The target is a transcriptional regulator, possibly a single domain of it.

Target sequence: MRMTIGERIKIMRESERLTSLPDTAKMLGLNRDALWRYESGKTIPNAEVIEQILNNPRFEKYALWFMTGKIAPESGQIAPALAHYGQEPTDLPPSERKIG

Starting binder sequence: HLSPIARFIKLIMKLMRAMMIPADENFTPKEKVKMLKGFQKLLKKLLKAAKKAGNKKDIKMAKDAIKESKKLIKEAKKRLKAAEKAEAKANQ

Here is the predicted structure of the unmutated complex.
Amino acid sequence: MRMTIGERIKIMRESERLTSLPDTAKMLGLNRDALWRYESGKTIPNAEVIEQILNNPRFEKYALWFMTGKIAPESGQIAPALAHYGQEPTDLPPSERKIG
Amino acid sequence: HLSPIARFIKLIMKLMRAMMIPADENFTPKEKVKMLKGFQKLLKKLLKAAKKAGNKKDIKMAKDAIKESKKLIKEAKKRLKAAEKAEAKANQ
């Protein structure tokens, strides 16, 4: 299924259990209103914003998935836990532990 | 052992190469050219930072990345021109 850039940002944030948009924006060095606009699809992030999000240690491992939908686990590039389940936590298969 | 600048360069190049994959449905050809130019601008800033820090390894890495970015942008522009030509022909 094709996802917007904003939906991909939201999936990464929720997969990292970052439930607060203001706190997440602060962590990423972004304005809180801007992050909301990116996630809701009202504004398309530019290269600088995409880099700011994906340079963060919490999200760098999702960079390939974010840009292409593809993964390369042998290189440490994985999908966020919620990538295939519509961001709803019910009936999720057992996920890999996020530690390590 | 990668420096912070080197890690930043590698991430940007990974993103730029990903944008060249034809299956990327998030960007039009015109948006890809604009985004790639934006990433190249970031690489030029990182070259400047590497020179200021005096890190020869980072300087070489940034220069190599900028050289590759020029090739990617040239190809993206070629794809944009082909798309515009096809569109114009379809409108005849």

All structures and effects on binding described here come from computational prediction, and none has been measured in a laboratory.

Step 1 applies p.Asp24Tyr to the starting binder, which serves as the template until a variant outranks it. The substitution is predicted to be harmful. Binder Asp24 sits in a loop and only grazes target Met67. With tyrosine there, the binder cannot be placed reliably on the target. The large ring may be a poor fit for this part of the loop, though there are no dependable new contacts to show it.

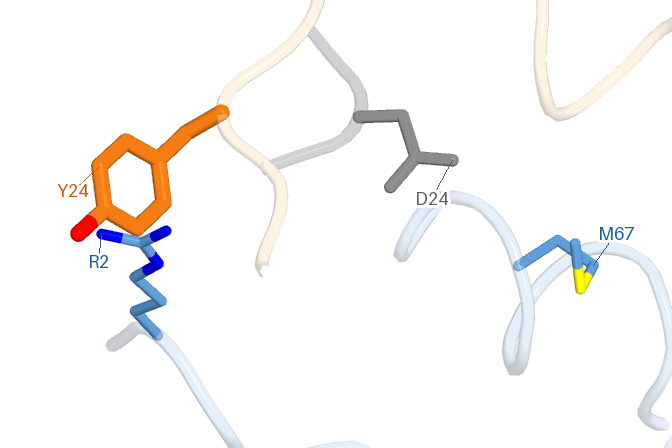
Close-up of p.Asp24Tyr overlaid on the template pose, with the old side chain in gray, the new one in orange, and target Arg2 and Met67 in blue. These views use one predicted model apiece and draw its polar contacts as dashes; only those that persist from model to model count as bonds in the text.

In step 2, p.Phe27Thr is expected to hurt. Phe27, in the same binder loop, rests against target Ile5 and Met67, while the threonine variant has no dependable bound position. A small, polar side chain probably cannot cover these hydrophobic residues as the ring does, and Phe27 stays.

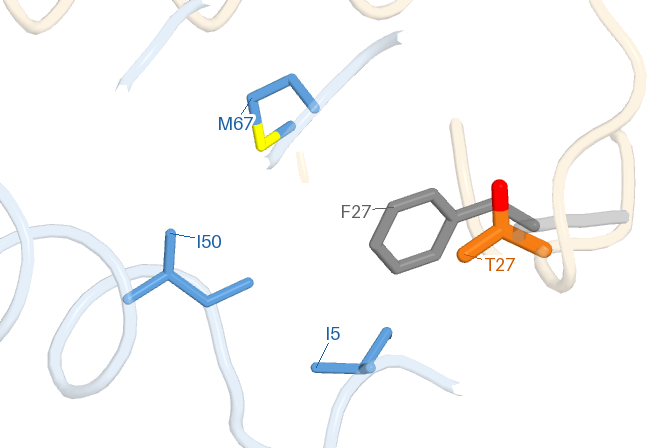
Overlay of p.Phe27Thr on the template pose, with target Ile5, Ile50 and Met67.

Step 3, p.Leu15Arg + p.Phe39Ala, is predicted to be harmful and is dropped. Leu15 in the binder's first helix contacts target Leu54 and Met67, and Phe39 in its second helix contacts target Ala47. The variant's placement is uncertain. Either a charge facing a nonpolar patch or the loss of a large ring could be responsible.

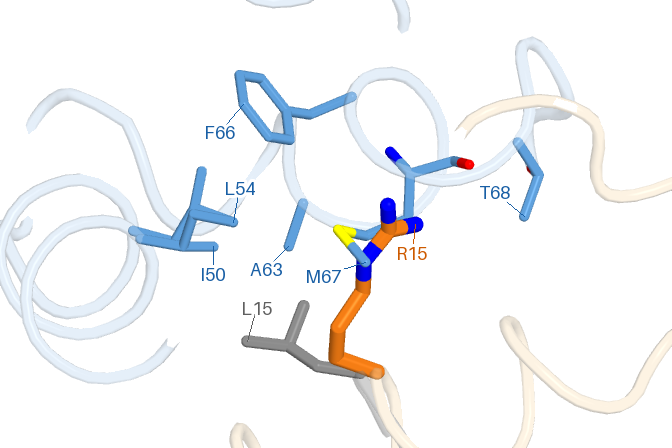
The p.Leu15Arg substitution on the template pose, near target Ile50, Leu54, Ala63 and Met67.

For step 4, the prediction is that p.Leu15Trp is harmful. The contacts of binder Leu15 with target Leu54 and Met67 give way to an unresolved binding arrangement. Tryptophan is also hydrophobic, so its bulk or shape is the likelier problem. The template is unchanged.

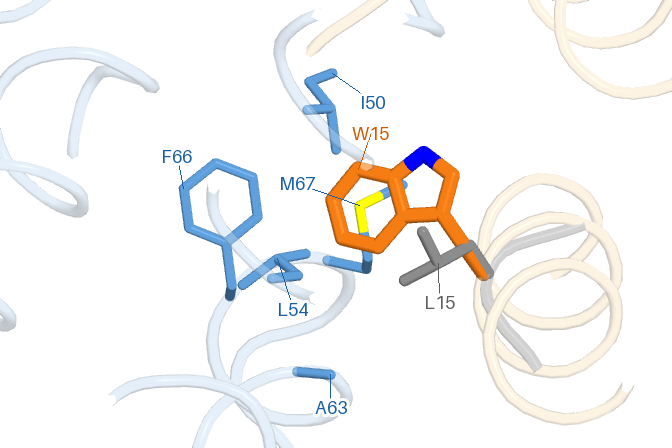
Target Ile50, Leu54, Phe66 and Met67 around p.Leu15Trp, superposed on the template pose.

Step 5 makes p.Phe39Met, which is expected to hurt. Binder Phe39 lies against target Ala47, but the methionine variant yields no trustworthy complex. A flexible chain may cover the small alanine less well than a flat, rigid ring, or give less support to the binder's own helices. Phenylalanine is retained.

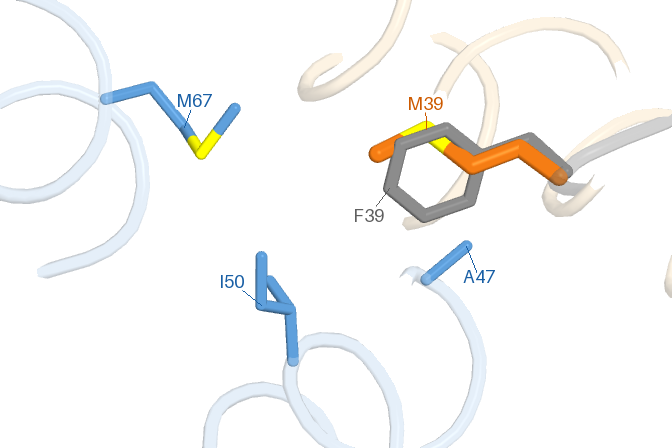
Overlay of p.Phe39Met on the template pose, beside target Ala47, Ile50 and Met67.

In step 6, p.Asn26Glu is predicted to be harmful and is set aside. Asn26 in the binder loop lightly brushes target Met3, Arg8, Phe66 and Met67. Glutamate could in principle pair with that arginine, yet the variant cannot be positioned with confidence. The longer, charged side chain may be difficult to accommodate here.

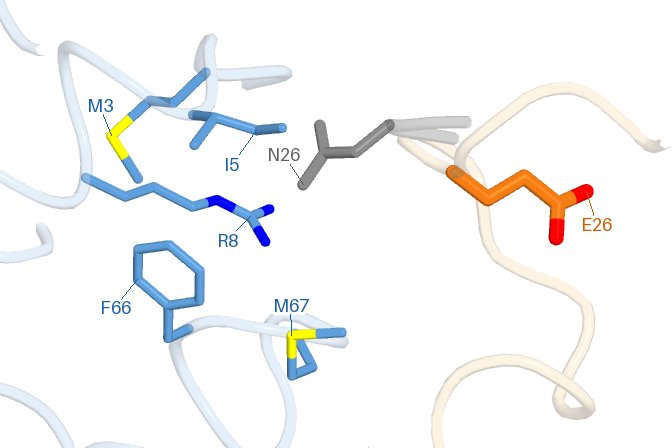
The p.Asn26Glu substitution on the template pose, with target Met3, Arg8, Phe66 and Met67.

Step 7 combines p.Asn26Arg + p.Phe39Thr, a pair expected to hurt. Neither the light contacts of binder Asn26 nor the packing of binder Phe39 against target Ala47 has a reliable counterpart in the variant. The new arginine might be repelled by target Arg8, and threonine offers much less nonpolar surface than phenylalanine. The effects cannot be separated, and neither substitution is kept.

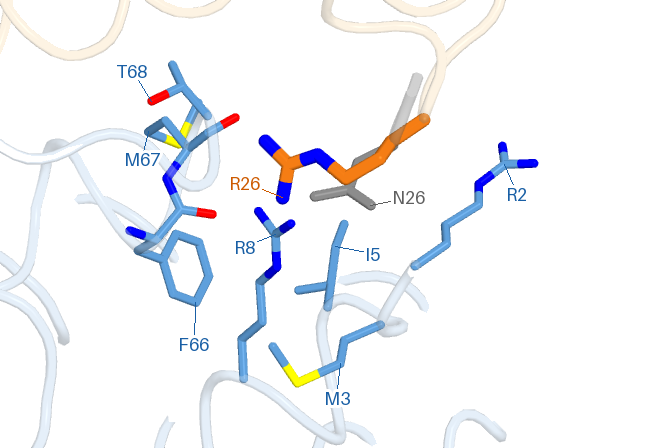
Target Arg2, Arg8, Phe66 and Met67 near p.Asn26Arg, laid over the template pose.

Step 8 tries p.Leu15Ile, and it is predicted to be harmful. Binder Leu15 reaches target Leu54 and Met67, whereas its isomer leaves the docking in doubt. Size and hydrophobicity hardly differ, which points to shape: isoleucine branches closer to the backbone and is somewhat less suited to a helix. Leucine remains.

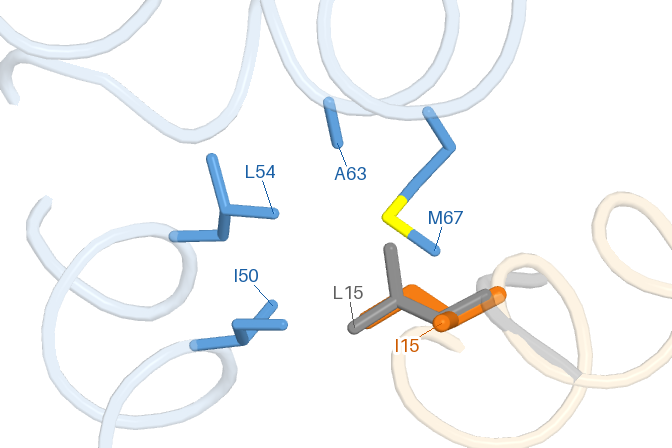
Overlay of p.Leu15Ile on the template pose, with target Ile50, Leu54, Ala63 and Met67.

At step 9, p.Ile12Tyr is expected to hurt, so the template stands. Ile12, in the binder's first helix, makes only glancing contact with target Glu51. The tyrosine variant has no convincing bound arrangement. Crowding is possible, but such a slight original contact does not explain the result.

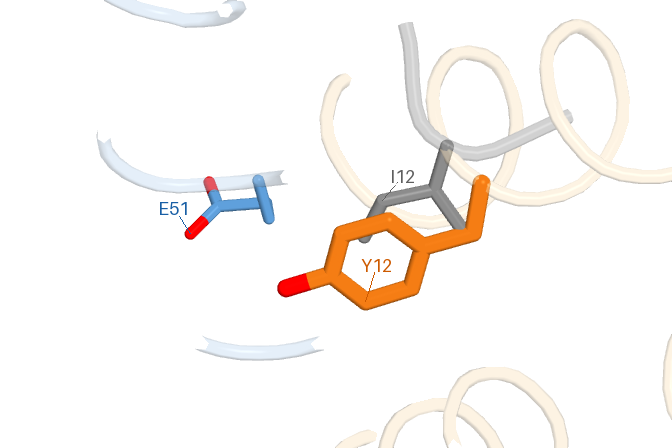
Close-up of p.Ile12Tyr beside target Glu51.

Step 10, p.Met35Lys, is predicted to be harmful and is discarded. Met35 in the binder's second helix nestles against target Asn46, Ala47 and Ile50, and with lysine the placement becomes unreliable. Both side chains are long and flexible, so the likely cost is bringing a charged tip onto a largely nonpolar surface.

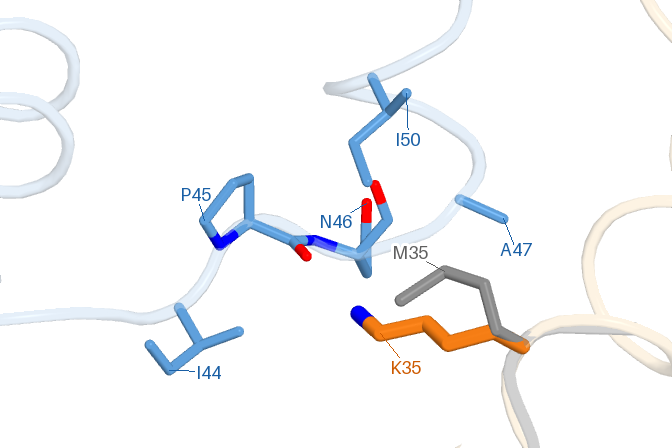
The p.Met35Lys substitution on the template pose, near target Pro45, Asn46, Ala47 and Ile50.

In step 11, p.Lys14Asn + p.Leu15Trp is expected to hurt. Lys14, in the binder's first helix, has no persistent target contact, while its neighbor Leu15 meets target Leu54 and Met67. No dependable complex emerges for the pair, and it is dropped. The tryptophan was unfavorable alone in step 4, so this says little about asparagine.

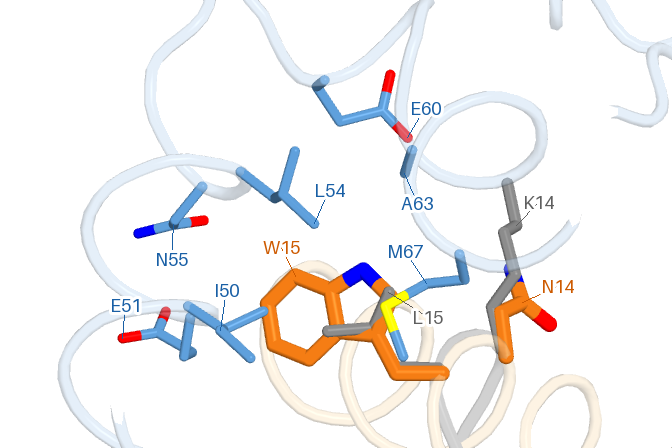
Overlay of p.Lys14Asn + p.Leu15Trp on the template pose, with target Leu54, Glu60, Ala63 and Met67.

Step 12 makes p.Asp24Asn, which is predicted to be helpful. Where binder Asp24 only skims target Met67, Asn24 hydrogen-bonds to that residue's backbone and leans against target Thr68. Asparagine is close to aspartate in size, but its neutral amide can donate a hydrogen bond to a backbone carbonyl. A preference for a compact donor would also fit the result with bulky tyrosine in step 1. This variant becomes the template.

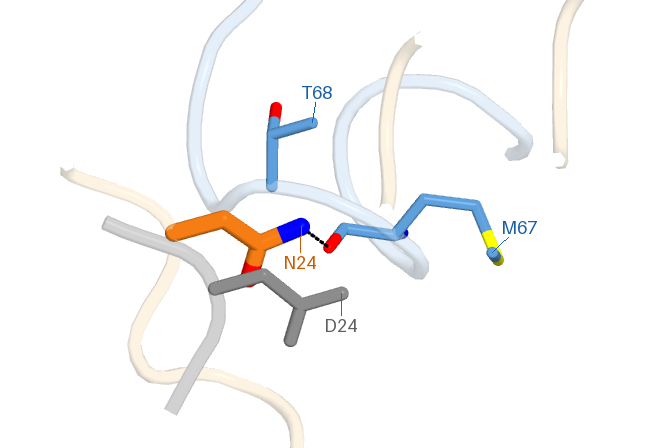
Close-up of p.Asp24Asn with target Met67 and Thr68.

In step 13, p.Lys14Phe is expected to help greatly. Binder Lys14 has no steady partner, but Phe14 settles among target Ala63, Leu64, Gln77, Arg97, Lys98 and Ile99. The ring appears to fill a site between a target helix and the C-terminal stretch, where even charged residues can offer the nonpolar parts of their side chains. Other contacts form along the binder's first helix: Lys10 with target Gly100, Leu11 with target Ile99, and Ile12 with target Glu51. This broader interface plausibly explains the large predicted gain, and Phe14 joins Asn24 in the template.

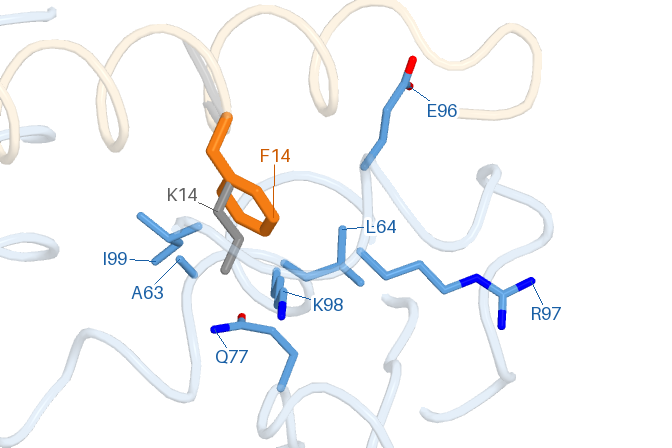
The p.Lys14Phe substitution, with the earlier binder laid onto the new pose, among target Ala63, Leu64, Gln77, Arg97, Lys98 and Ile99.

Step 14, p.Phe14Leu, is predicted to be very harmful. Binder Leu14 keeps most of the ring's partners but no longer reaches target Lys98. Elsewhere, binder Lys10 shifts from target Gly100 to Ile99, binder Asn24 loses its contact with target Thr68, and the backbone hydrogen bond to target Arg2 passes from binder Asn26 to Glu25. A new salt bridge between binder Arg7 and target Glu60 does not compensate. Leucine probably fills the site less completely, although these modest shifts only partly account for so large a drop. The template keeps Phe14.

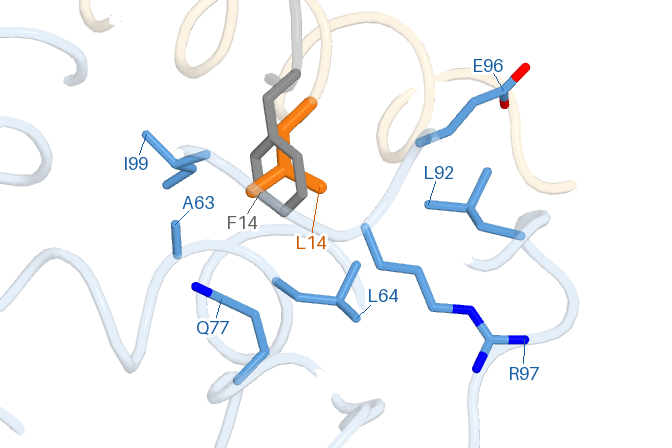
Target Ala63, Leu64, Gln77, Arg97 and Ile99 around p.Phe14Leu.

Step 15 pairs p.Asn26Ile + p.Phe27Trp and is predicted to be harmless, with no clear benefit. In the current template, binder Asn26 hydrogen-bonds through its backbone to target Arg2 and Arg8, bonds to the backbone of target Phe66, and lies against target Arg8, Met67 and Thr68. Ile26 retains only the Arg2 bond and the packing with Arg8 and Thr68. Binder Trp27 preserves the contacts of Phe27 with target Ile5 and Met67 and adds a hydrogen bond to the Met67 backbone. Losses at one position may offset a gain at the other, but neither is tested alone. The template does not change.

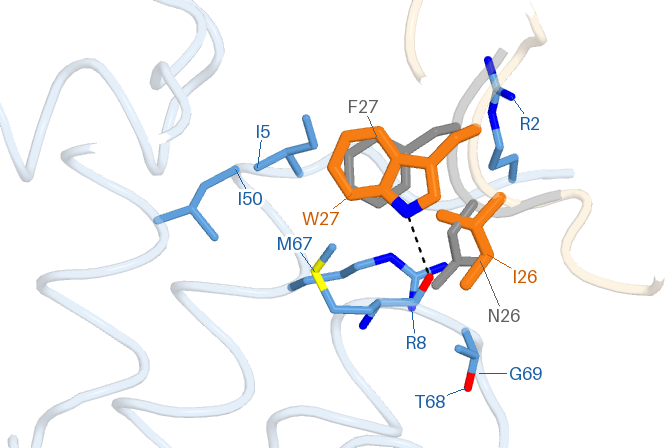
Close-up of p.Asn26Ile + p.Phe27Trp with target Arg2, Ile5, Arg8, Met67 and Thr68.

At step 16, p.Phe39Val is expected to hurt badly. Binder Phe39 covers target Ala47, and with valine the binder has no reliable placement, even with Phe14 and Asn24 present. A short, branched side chain probably leaves a gap. Together with the methionine result, this suggests that hydrophobicity alone is insufficient here, and the ring stays.

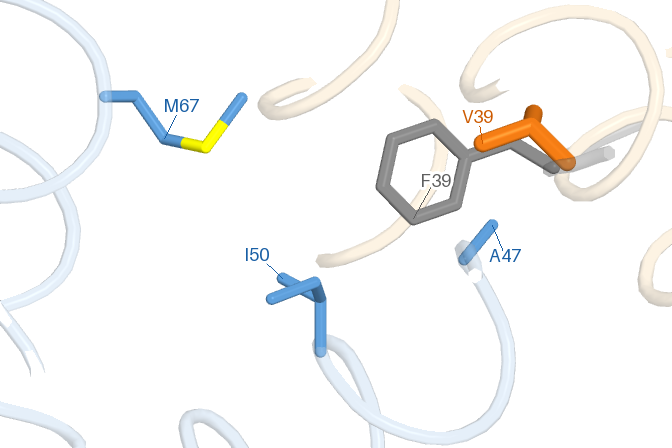
The p.Phe39Val substitution beside target Ala47, Ile50 and Met67.

In step 17, p.Leu15Val + p.Leu42Phe is predicted to be strongly harmful. Binder Val15 still touches target Met67 but loses Leu54. In the binder's second helix, Leu42 contacts target Glu48 and Glu51, whereas Phe42 meets only Glu51. Binder Ala18 also loses contact with target Met67. Valine's shorter reach fits the earlier sensitivity of position 15, though the phenylalanine may share the blame. Neither is carried forward.

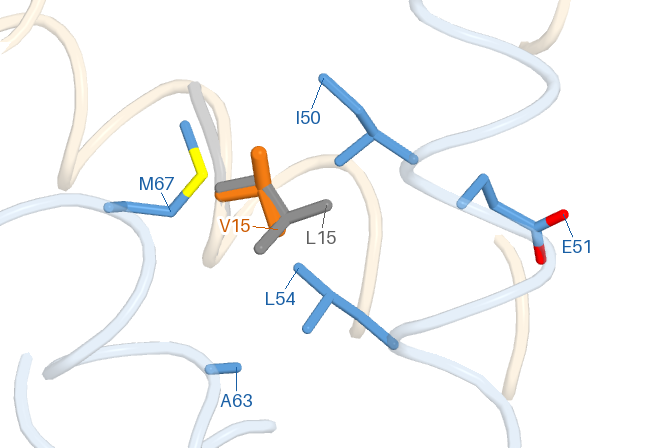
Close-up of p.Leu15Val with target Ile50, Leu54, Ala63 and Met67.

Step 18 combines p.Phe8Arg + p.Met35Leu, and the pair is expected to help. Phe8, in the binder's first helix, rests against target Asn55 in the template, while the arginine replacing it forms a salt bridge with target Glu51. Binder Leu35 keeps the contacts of methionine with target Asn46, Ala47 and Ile50 and, unlike the lysine of step 10, remains nonpolar. The charge pairing is a plausible source of the gain, but the less flexible leucine could also contribute. Both enter the template.

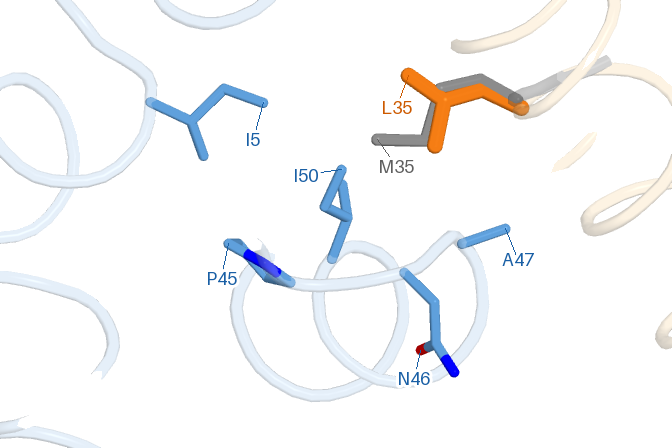
Target Ile5, Pro45, Asn46, Ala47 and Ile50 around p.Met35Leu.

Step 19, p.Lys45Arg, is predicted to be harmless but no real improvement. Lys45 in the binder's second helix scarcely reaches target Glu48, and Arg45 forms a salt bridge with it. If this pair is exposed at the interface edge, competition from water could explain why it adds so little. The template keeps lysine.

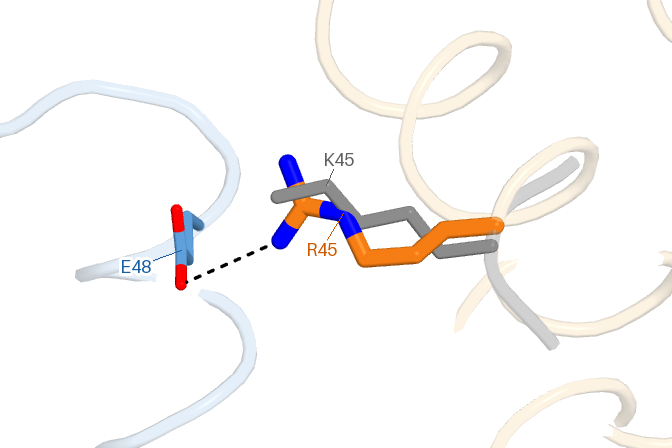
Close-up of p.Lys45Arg beside target Glu48.

The best design in the series is the template from step 18. It carries p.Phe8Arg + p.Lys14Phe + p.Asp24Asn + p.Met35Leu, has a confidently modelled interface, and is predicted to bind far better than the starting binder.

Final binder sequence: HLSPIARRIKLIMFLMRAMMIPANENFTPKEKVKLLKGFQKLLKKLLKAAKKAGNKKDIKMAKDAIKESKKLIKEAKKRLKAAEKAEAKANQ

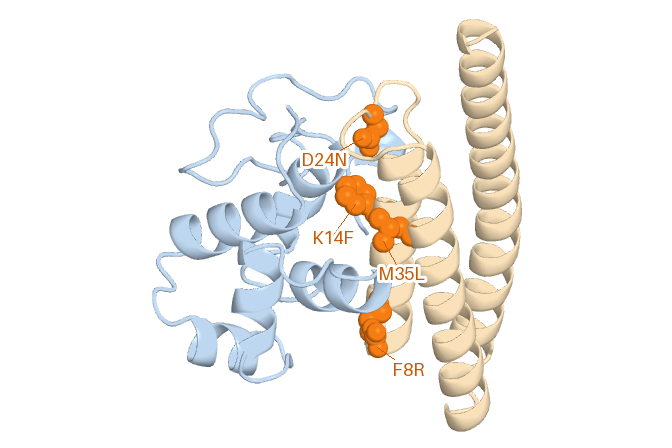
The whole final complex, with the target in pale blue, the binder in pale orange, and side chains that differ from the start as orange spheres.

Against this target, the predictions favor a closely fitted hydrophobic interface. On the binder's first helix, that means phenylalanine at position 14, lodged between target Ala63 and Leu64 and the C-terminal residues, and leucine at 15, against target Leu54 and Met67. On the second helix, they favor phenylalanine at 39 and a nonpolar leucine or methionine at 35, over target Ala47 and Ile50. In the loop, they favor an aromatic ring at 27, facing target Ile5 and Met67.

Around this core, the predictions favor a compact hydrogen-bond donor, asparagine, at binder position 24, where it meets the backbone of target Met67. Asparagine also suits position 26, although isoleucine is tolerated there alongside Trp27. Arginine at binder position 8 pairs with target Glu51 and is favored in combination with Leu35, but an added salt bridge need not help, as position 45 shows. The predictions argue against tyrosine at binder positions 12 and 24, glutamate at 26 and lysine at 35. They also disfavor reshaping Leu15 or giving up the rings at 14, 27 and 39.